# Tuning a Minibinder Against Thymidylate Kinase

The target was thymidylate kinase from Pseudomonadota: MKGKFVSFEGGDGAGKSTQISLLSRSLTDIGISPVLTREPGGTRLSEEIRQWILHEPDAIDPVTEVLLIFAARAQHTVEVIVPALEDGRWVLCDRFTDASYAYQGGGRGLPFEVIESLEAVATRGLRPDLTIFLDLSVEEGVRRSGGRGSSRDRFEAEELEFKHRVRSTYQEFARKNPERIKSVDASESIEEVHAQVKSLMHHCLGVSID

The starting design was a 73-residue minibinder: SIEELYEEYLKKLNKKNAKFLKLLYEAQKVLIKNIKKNGGDDEESKKLIKAVKKLFIQALKSIDKREKKEKKQ

Here is the predicted structure of the unmutated complex.
Amino acid sequence: MKGKFVSFEGGDGAGKSTQISLLSRSLTDIGISPVLTREPGGTRLSEEIRQWILHEPDAIDPVTEVLLIFAARAQHTVEVIVPALEDGRWVLCDRFTDASYAYQGGGRGLPFEVIESLEAVATRGLRPDLTIFLDLSVEEGVRRSGGRGSSRDRFEAEELEFKHRVRSTYQEFARKNPERIKSVDASESIEEVHAQVKSLMHHCLGVSID
Amino acid sequence: SIEELYEEYLKKLNKKNAKFLKLLYEAQKVLIKNIKKNGGDDEESKKLIKAVKKLFIQALKSIDKREKKEKKQ
Repeated sequence: MKGKFVSFEGGDGAGKSTQISLLSRSLTDIGISPVLTREPGGTRLSEEIRQWILHEPDAIDPVTEVLLIFAARAQHTVEVIVPALEDGRWVLCDRFTDASYAYQGGGRGLPFEVIESLEAVATRGLRPDLTIFLDLSVEEGVRRSGGRGSSRDRFEAEELEFKHRVRSTYQEFARKNPERIKSVDASESIEEVHAQVKSLMHHCLGVSID
Repeated sequence: SIEELYEEYLKKLNKKNAKFLKLLYEAQKVLIKNIKKNGGDDEESKKLIKAVKKLFIQALKSIDKREKKEKKQ
């Protein structure tokens, strides 16, 4: 029996890692042991690519960025995600292909047909069974992210206008794919957002969590 | 060929950009290998391989253009 593939989407500061951690604990309590992973990441090559993207001081060309992201995704899909699902384990993933449409497409301006072609190559038709879009205003996301004291991340240095395009693209994708992409108001408390995530587990995937 | 372009630019670029090109080259190899693993010879696979190679060439030229700009400064 195949496991379920759940992706979490949203801008920086939306609470993806927190909600993944909370959901993981809830699933474990009912006997489901998920694999927690992220993109780009999860393999040696994918982590090297992540380091370049996060720490490159110069602006990376969008074509270069998208090629690296999808190579990381191809490796991650083959080595981590698919094997875990075939083993009957769930996968909770911090971003997946929807992030590329939002960031490389809407944000950076690459044509969606380029991203569609790379998606076909990298994922071999794999899609999340459920995508949870943690929707948060750009302004609130900046406030939550800007409070960090010690680290700088090139993704967090980007202009507000870029972040608005990213959010708008996520919202458009949720409207066009309502069966798979479910929006959650991430301005609510951590506990309320988690409760909505658990409700989605029940209604979308048939899994009852207290 | 992509291999010939890669080797040519690997010699021309500075150390930082050569390292970045190596990562980019590995990335395109992963993608092409993934296409070939799924069949490789049908028309759709050939189109995807061509698209990946085109994107690699665009990215390589972007690295070269950026390095030339840096040298003028």

The site was mostly helical. Target W52, V63, L67, L68, A71 and V121 offered nonpolar surface, with charged R44, E56, D58, D61 and R124 around it. The binder approached with its second and third helices.

All structures and outcomes here were predicted by a model, and none was measured. Each trial was compared with the baseline, the best design up to that point. Replacements always refer to the binder.

## Trial 1: K16N+N34R+L55I

Binder K16 formed salt bridges with target E56 and D58. Binder N34 hydrogen-bonded to target R124 and the V121 backbone, while binder L55 rested on target V63 and L118.

The score was essentially unchanged, so the baseline stayed. Binder N16 lost the salt bridges, and I55 traded target L118 for L67. Binder R34 gained packing and backbone hydrogen bonds but brought positive charge near target R124. Gains and losses may have cancelled.

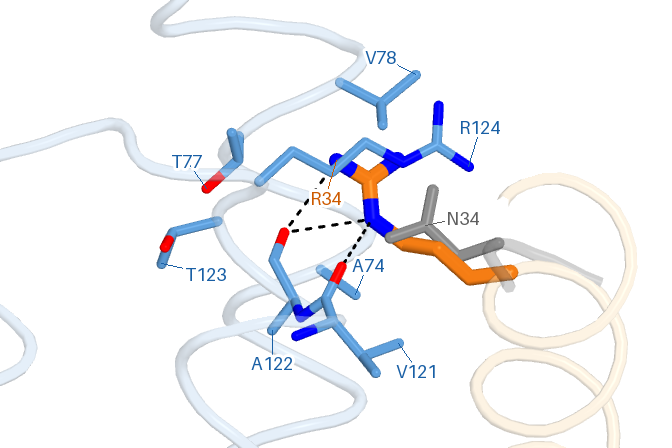
N34R near target A74, V121, A122 and R124, with the old side chain gray, the new one orange and target residues blue. Throughout, dashed lines are the polar contacts of just the one model drawn; the description keeps to bonds found in a majority of the models.

## Trial 2: A27Y+L55N+R66Y

Binder A27 grazed target L67, L68 and A71, and binder R66 grazed target E56, D58 and A59. Binder L55 lay against target V63 and L118.

This variant was far inferior by the score and was discarded. It had no reliable pose, leaving its contacts unknown. Tyrosine may have crowded position 27, and asparagine would suit the nonpolar patch at 55 poorly.

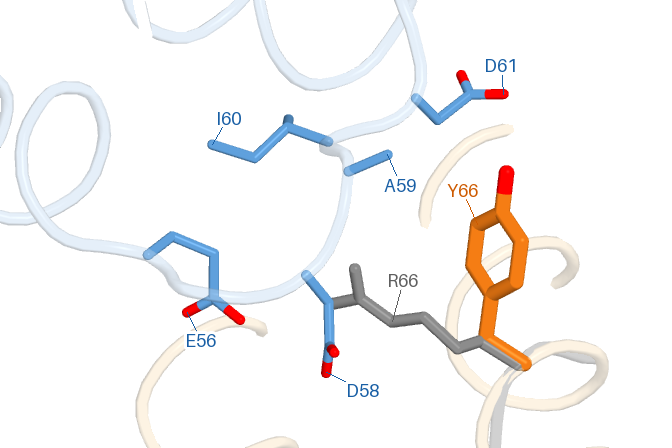
R66Y, laid onto the baseline's pose, near target E56, D58, A59 and D61.

## Trial 3: N38Q+L48Y

Binder N38 leaned on target R124, and binder L48 on target S117 and V121.

By the score the pair was superior, and it became the baseline. Binder Q38 still met target R124, while binder Y48 added target A120 to its contacts. Longer side chains may have covered this end of the site better, though neither was tested alone.

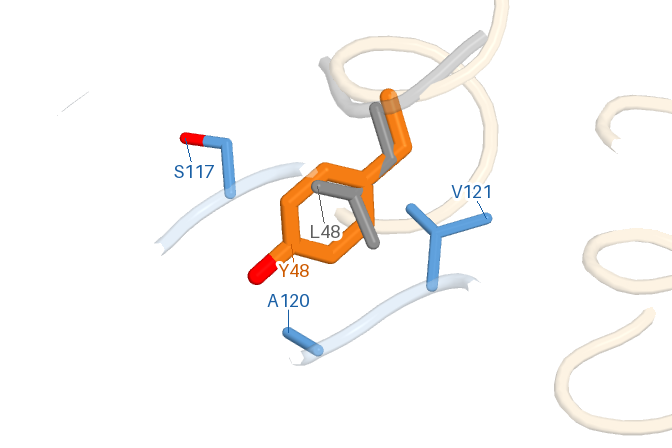
L48Y beside target S117, A120 and V121.

## Trial 4: L23Q+V30L

Binder L23 nestled among target E48, I49, W52 and L68. Binder V30 touched target A71.

The result was greatly inferior by the score, with no dependable placement, and was dropped. Glutamine probably put a polar amide into a largely greasy pocket without good hydrogen-bond partners. The larger leucine at 30 could also have interfered.

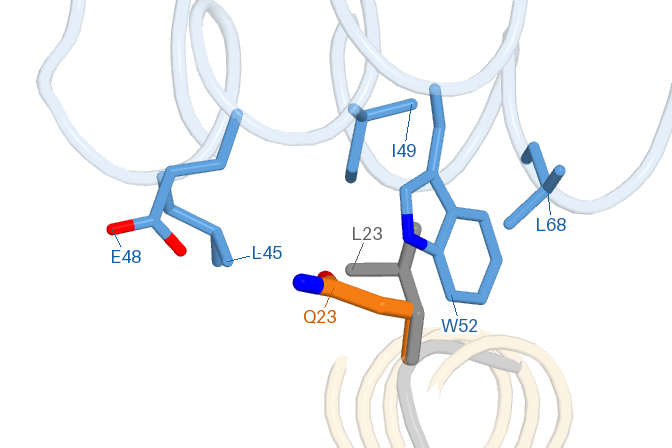
L23Q among target L45, E48, I49, W52 and L68.

## Trial 5: N34H+A59I

Binder N34 hydrogen-bonded to the backbone of target V121, and binder A59 sat against target T64.

The score rated this pair far inferior, and the baseline held. No trustworthy complex emerged. Isoleucine may have been too bulky at 59, or histidine may have missed the hydrogen bond. Size alone seemed a poor explanation at 34, where arginine had been accommodated.

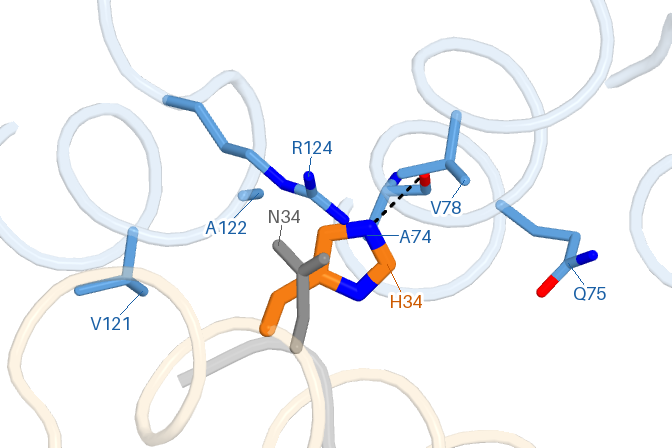
N34H near target A74, V121, A122 and R124.

## Trial 6: L31F+Q38L+A59I

Binder L31 contacted target F70, A71 and V121. Binder Q38 lay along target R124, and binder A59 against target T64.

These replacements were rejected as far inferior by the score, and their binding mode was uncertain. A59I had now appeared in two large losses, making crowding there plausible. However, phenylalanine could have overfilled position 31, and leucine removed a polar group near the target's arginine.

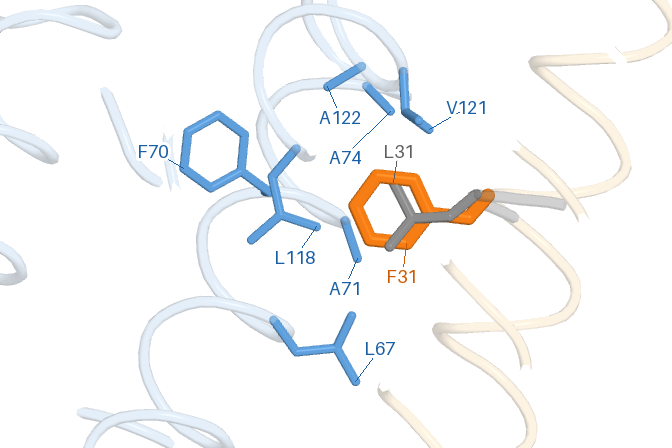
L31F near target L67, F70, A71 and V121.

## Trial 7: F20Y+A27I+Q38A

Binder F20 packed against target W52, binder A27 against target L68, and binder Q38 against target R124.

The variant proved much inferior by the score and was set aside. Without a credible pose, the cause remained open. Position 27 may again have lacked room, but the added hydroxyl at 20 and the lost amide at 38 were also suspects.

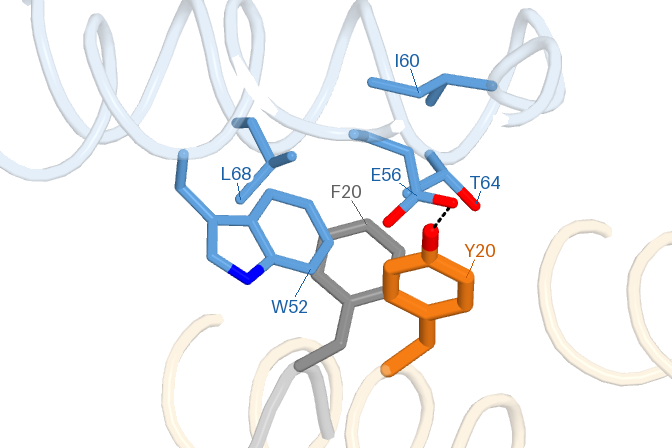
F20Y near target W52, T64 and L68.

## Trial 8: Q38S+Y48L

Binder Q38 rested on target R124, while binder Y48 covered target S117, A120 and V121.

By the score this design was far inferior, so Q38 and Y48 stayed. Binder S38 hydrogen-bonded to target R124, and binder L48 retained target S117 and V121 but lost A120. Reduced coverage may have mattered, although such modest contact changes did not explain the size of the loss.

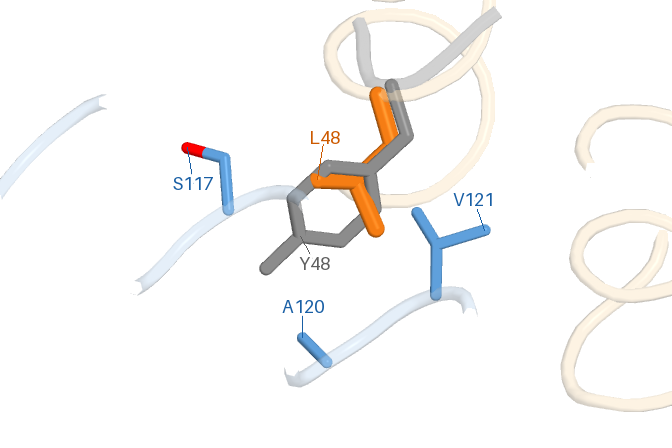
Y48L beside target S117, A120 and V121.

## Trial 9: E26L+A27Y

Binder E26 made a salt bridge with target R44 and touched target L45. Binder A27 contacted target L68.

The pair came out far inferior by the score, could not be placed reliably, and was not kept. Leucine could not preserve the salt bridge. Every enlargement at 27 had also accompanied a large loss, suggesting a tight space, though other replacements were always present.

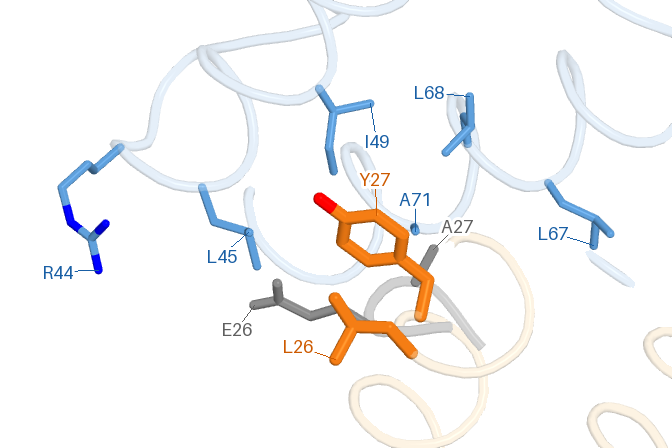
E26L and A27Y near target R44, L45, L68 and A71.

## Trial 10: F20L+K33G

Binder F20 lay against target W52. Binder K33 had no persistent contact with the target.

This design was far superior by the score and became the baseline. Binder L20 touched both target W52 and T64, while binder G33 remained out of contact. Leucine may have fitted the space better than a rigid aromatic ring, but an indirect effect of glycine could not be excluded.

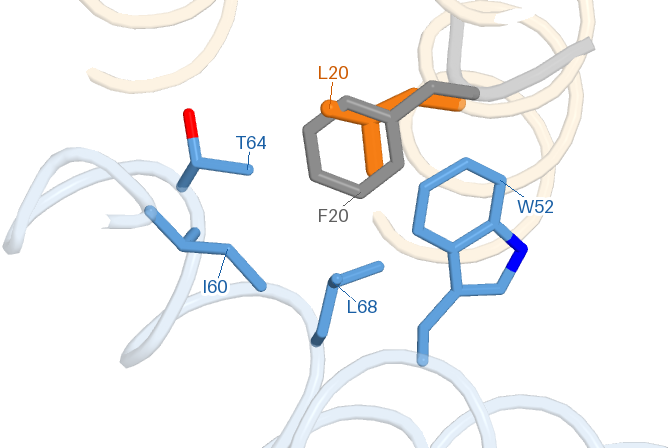
F20L near target W52, I60, T64 and L68.

## Trial 11: L24I+F56L

Binder L24 spanned target T64, L67 and L68, whereas binder F56 only brushed target L67.

The score judged the variant inferior, and it was dropped. Binder I24 kept only target T64, and binder L56 still brushed target L67. Binder A59 lost its contact with target V63, and binder S62 its hydrogen bond to target D61. Isoleucine branches closer to the backbone, which probably shortened its reach toward the target's leucines, though F56L may have contributed.

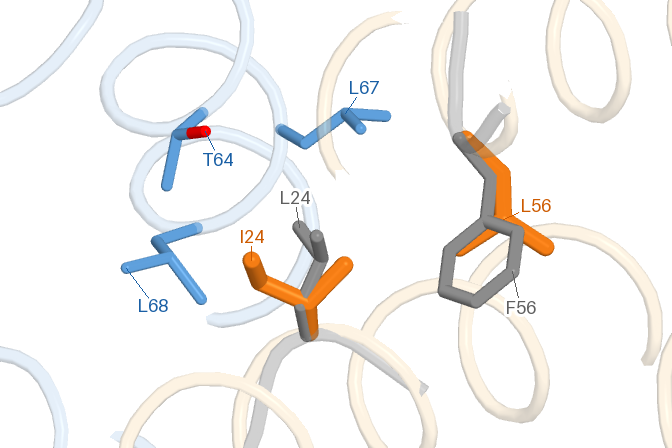
L24I and F56L near target T64, L67 and L68.

## Trial 12: K19I+Y48L

Binder K19 made glancing contact with target W52. Binder Y48 covered target S117, A120 and V121.

The variant was about level by the score, leaving the baseline in place. Binder I19 had no lasting contact, L48 gave up target A120, and binder A27 lost target L68. Tyrosine at 48 thus looked dispensable here. That shifted suspicion in trial 8 toward Q38S, although the surrounding sequence differed.

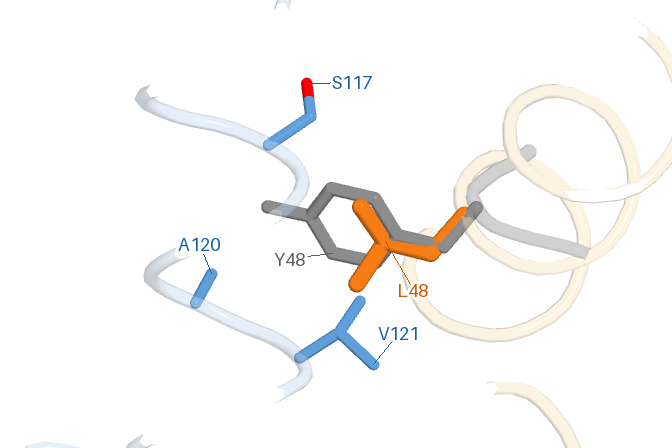
Y48L near target S117, A120 and V121.

## Trial 13: K16R+K37A+A51L

Binder K16 touched target W52 and formed salt bridges with target E56 and D58. Binder K37 skimmed target R124, and binder A51 had no regular contact.

Superior by the score, this variant became the baseline. Binder R16 kept both salt bridges but not the W52 contact. Binder A37 and L51 only grazed target R124 and S117, respectively. Binder A27, A59 and S62 lost contacts, so added packing did not explain the gain. Removing positive charge near target R124 may have helped, as might arginine's broader charged group at 16.

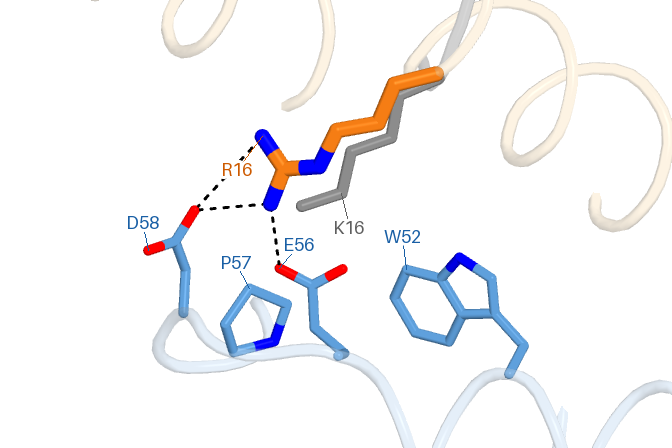
K16R near target W52, E56, P57 and D58.

## Trial 14: E26K+A59G+S62G

Binder E26 paired with target R44 and touched L45, but also lay near the like-charged target E48. Binder A59 and S62 rested on target T64 and D61, respectively.

The score showed no real difference, and the baseline was retained. Binder K26 kept target L45, losing both the salt bridge and the repulsion, perhaps an even trade. Binder G59 made a backbone hydrogen bond to target T64, while G62 hardly reached target D61. The apparently dispensable salt bridge pointed toward A27Y as the problem in trial 9.

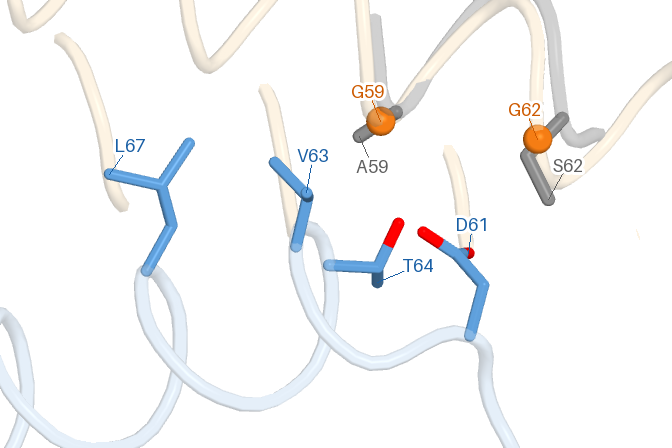
A59G and S62G near target D61, V63, T64 and L67.

## Trial 15: R16S+L20F+L31Y

Binder R16 formed salt bridges with target E56 and D58. Binder L20 touched target W52 and T64, and binder L31 met target F70, A71 and V121.

This combination was far inferior by the score, gave no convincing pose, and was discarded. An aromatic ring at 31 had again accompanied a large loss, suggesting crowding. Restoring phenylalanine at 20 and removing the charge at 16 could also have contributed.

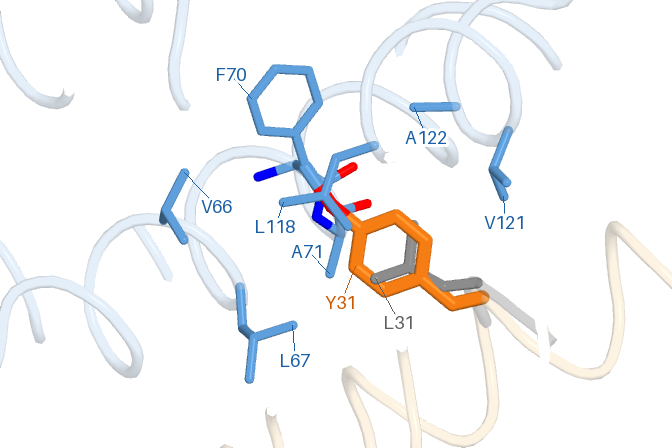
L31Y near target L67, F70, A71 and V121.

## The final design and what the target wants

The best design came from trial 13 and carried K16R+F20L+K33G+K37A+N38Q+L48Y+A51L. It was far superior to the start by the score, with a confidently predicted interface.

Its sequence was: SIEELYEEYLKKLNKRNAKLLKLLYEAQKVLIGNIKAQGGDDEESKKYIKLVKKLFIQALKSIDKREKKEKKQ

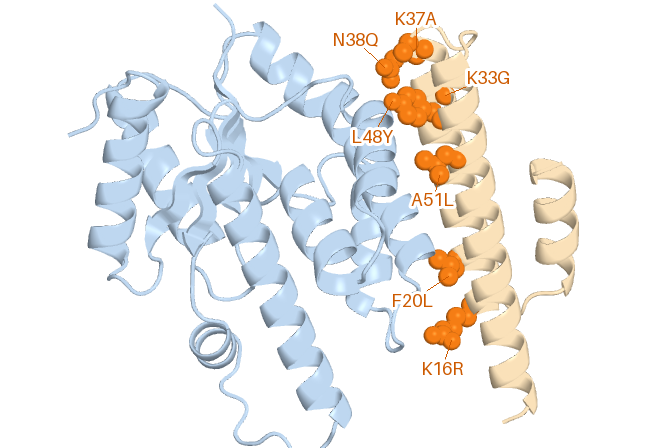
The final complex, with the target pale blue, the binder pale orange and side chains that differ from the start as orange spheres.

The predictions favored a nonpolar core of leucines: binder positions 20, 23 and 24 over target W52, T64, L67 and L68, position 31 against target F70, A71 and V121, and position 55 against target V63, L67 and L118. Binder V30 and I35 extended that surface. Small residues were preferred at 27 and 59, while 48 accepted tyrosine or leucine.

At the edges, the predictions favored arginine at binder 16 facing target E56 and D58, and amides at binder 34 and 38 to meet the target V121 backbone and R124. Binder 37, also near target R124, was uncharged in the best design. The salt bridge from binder 26 appeared optional.

Because replacements always came in groups, the warnings remained inferences. The predictions argued against bulk at binder 27 and 59, aromatic rings at 20 and 31, polar residues at 23 and 55, isoleucine at 24, and small or nonpolar residues at 38.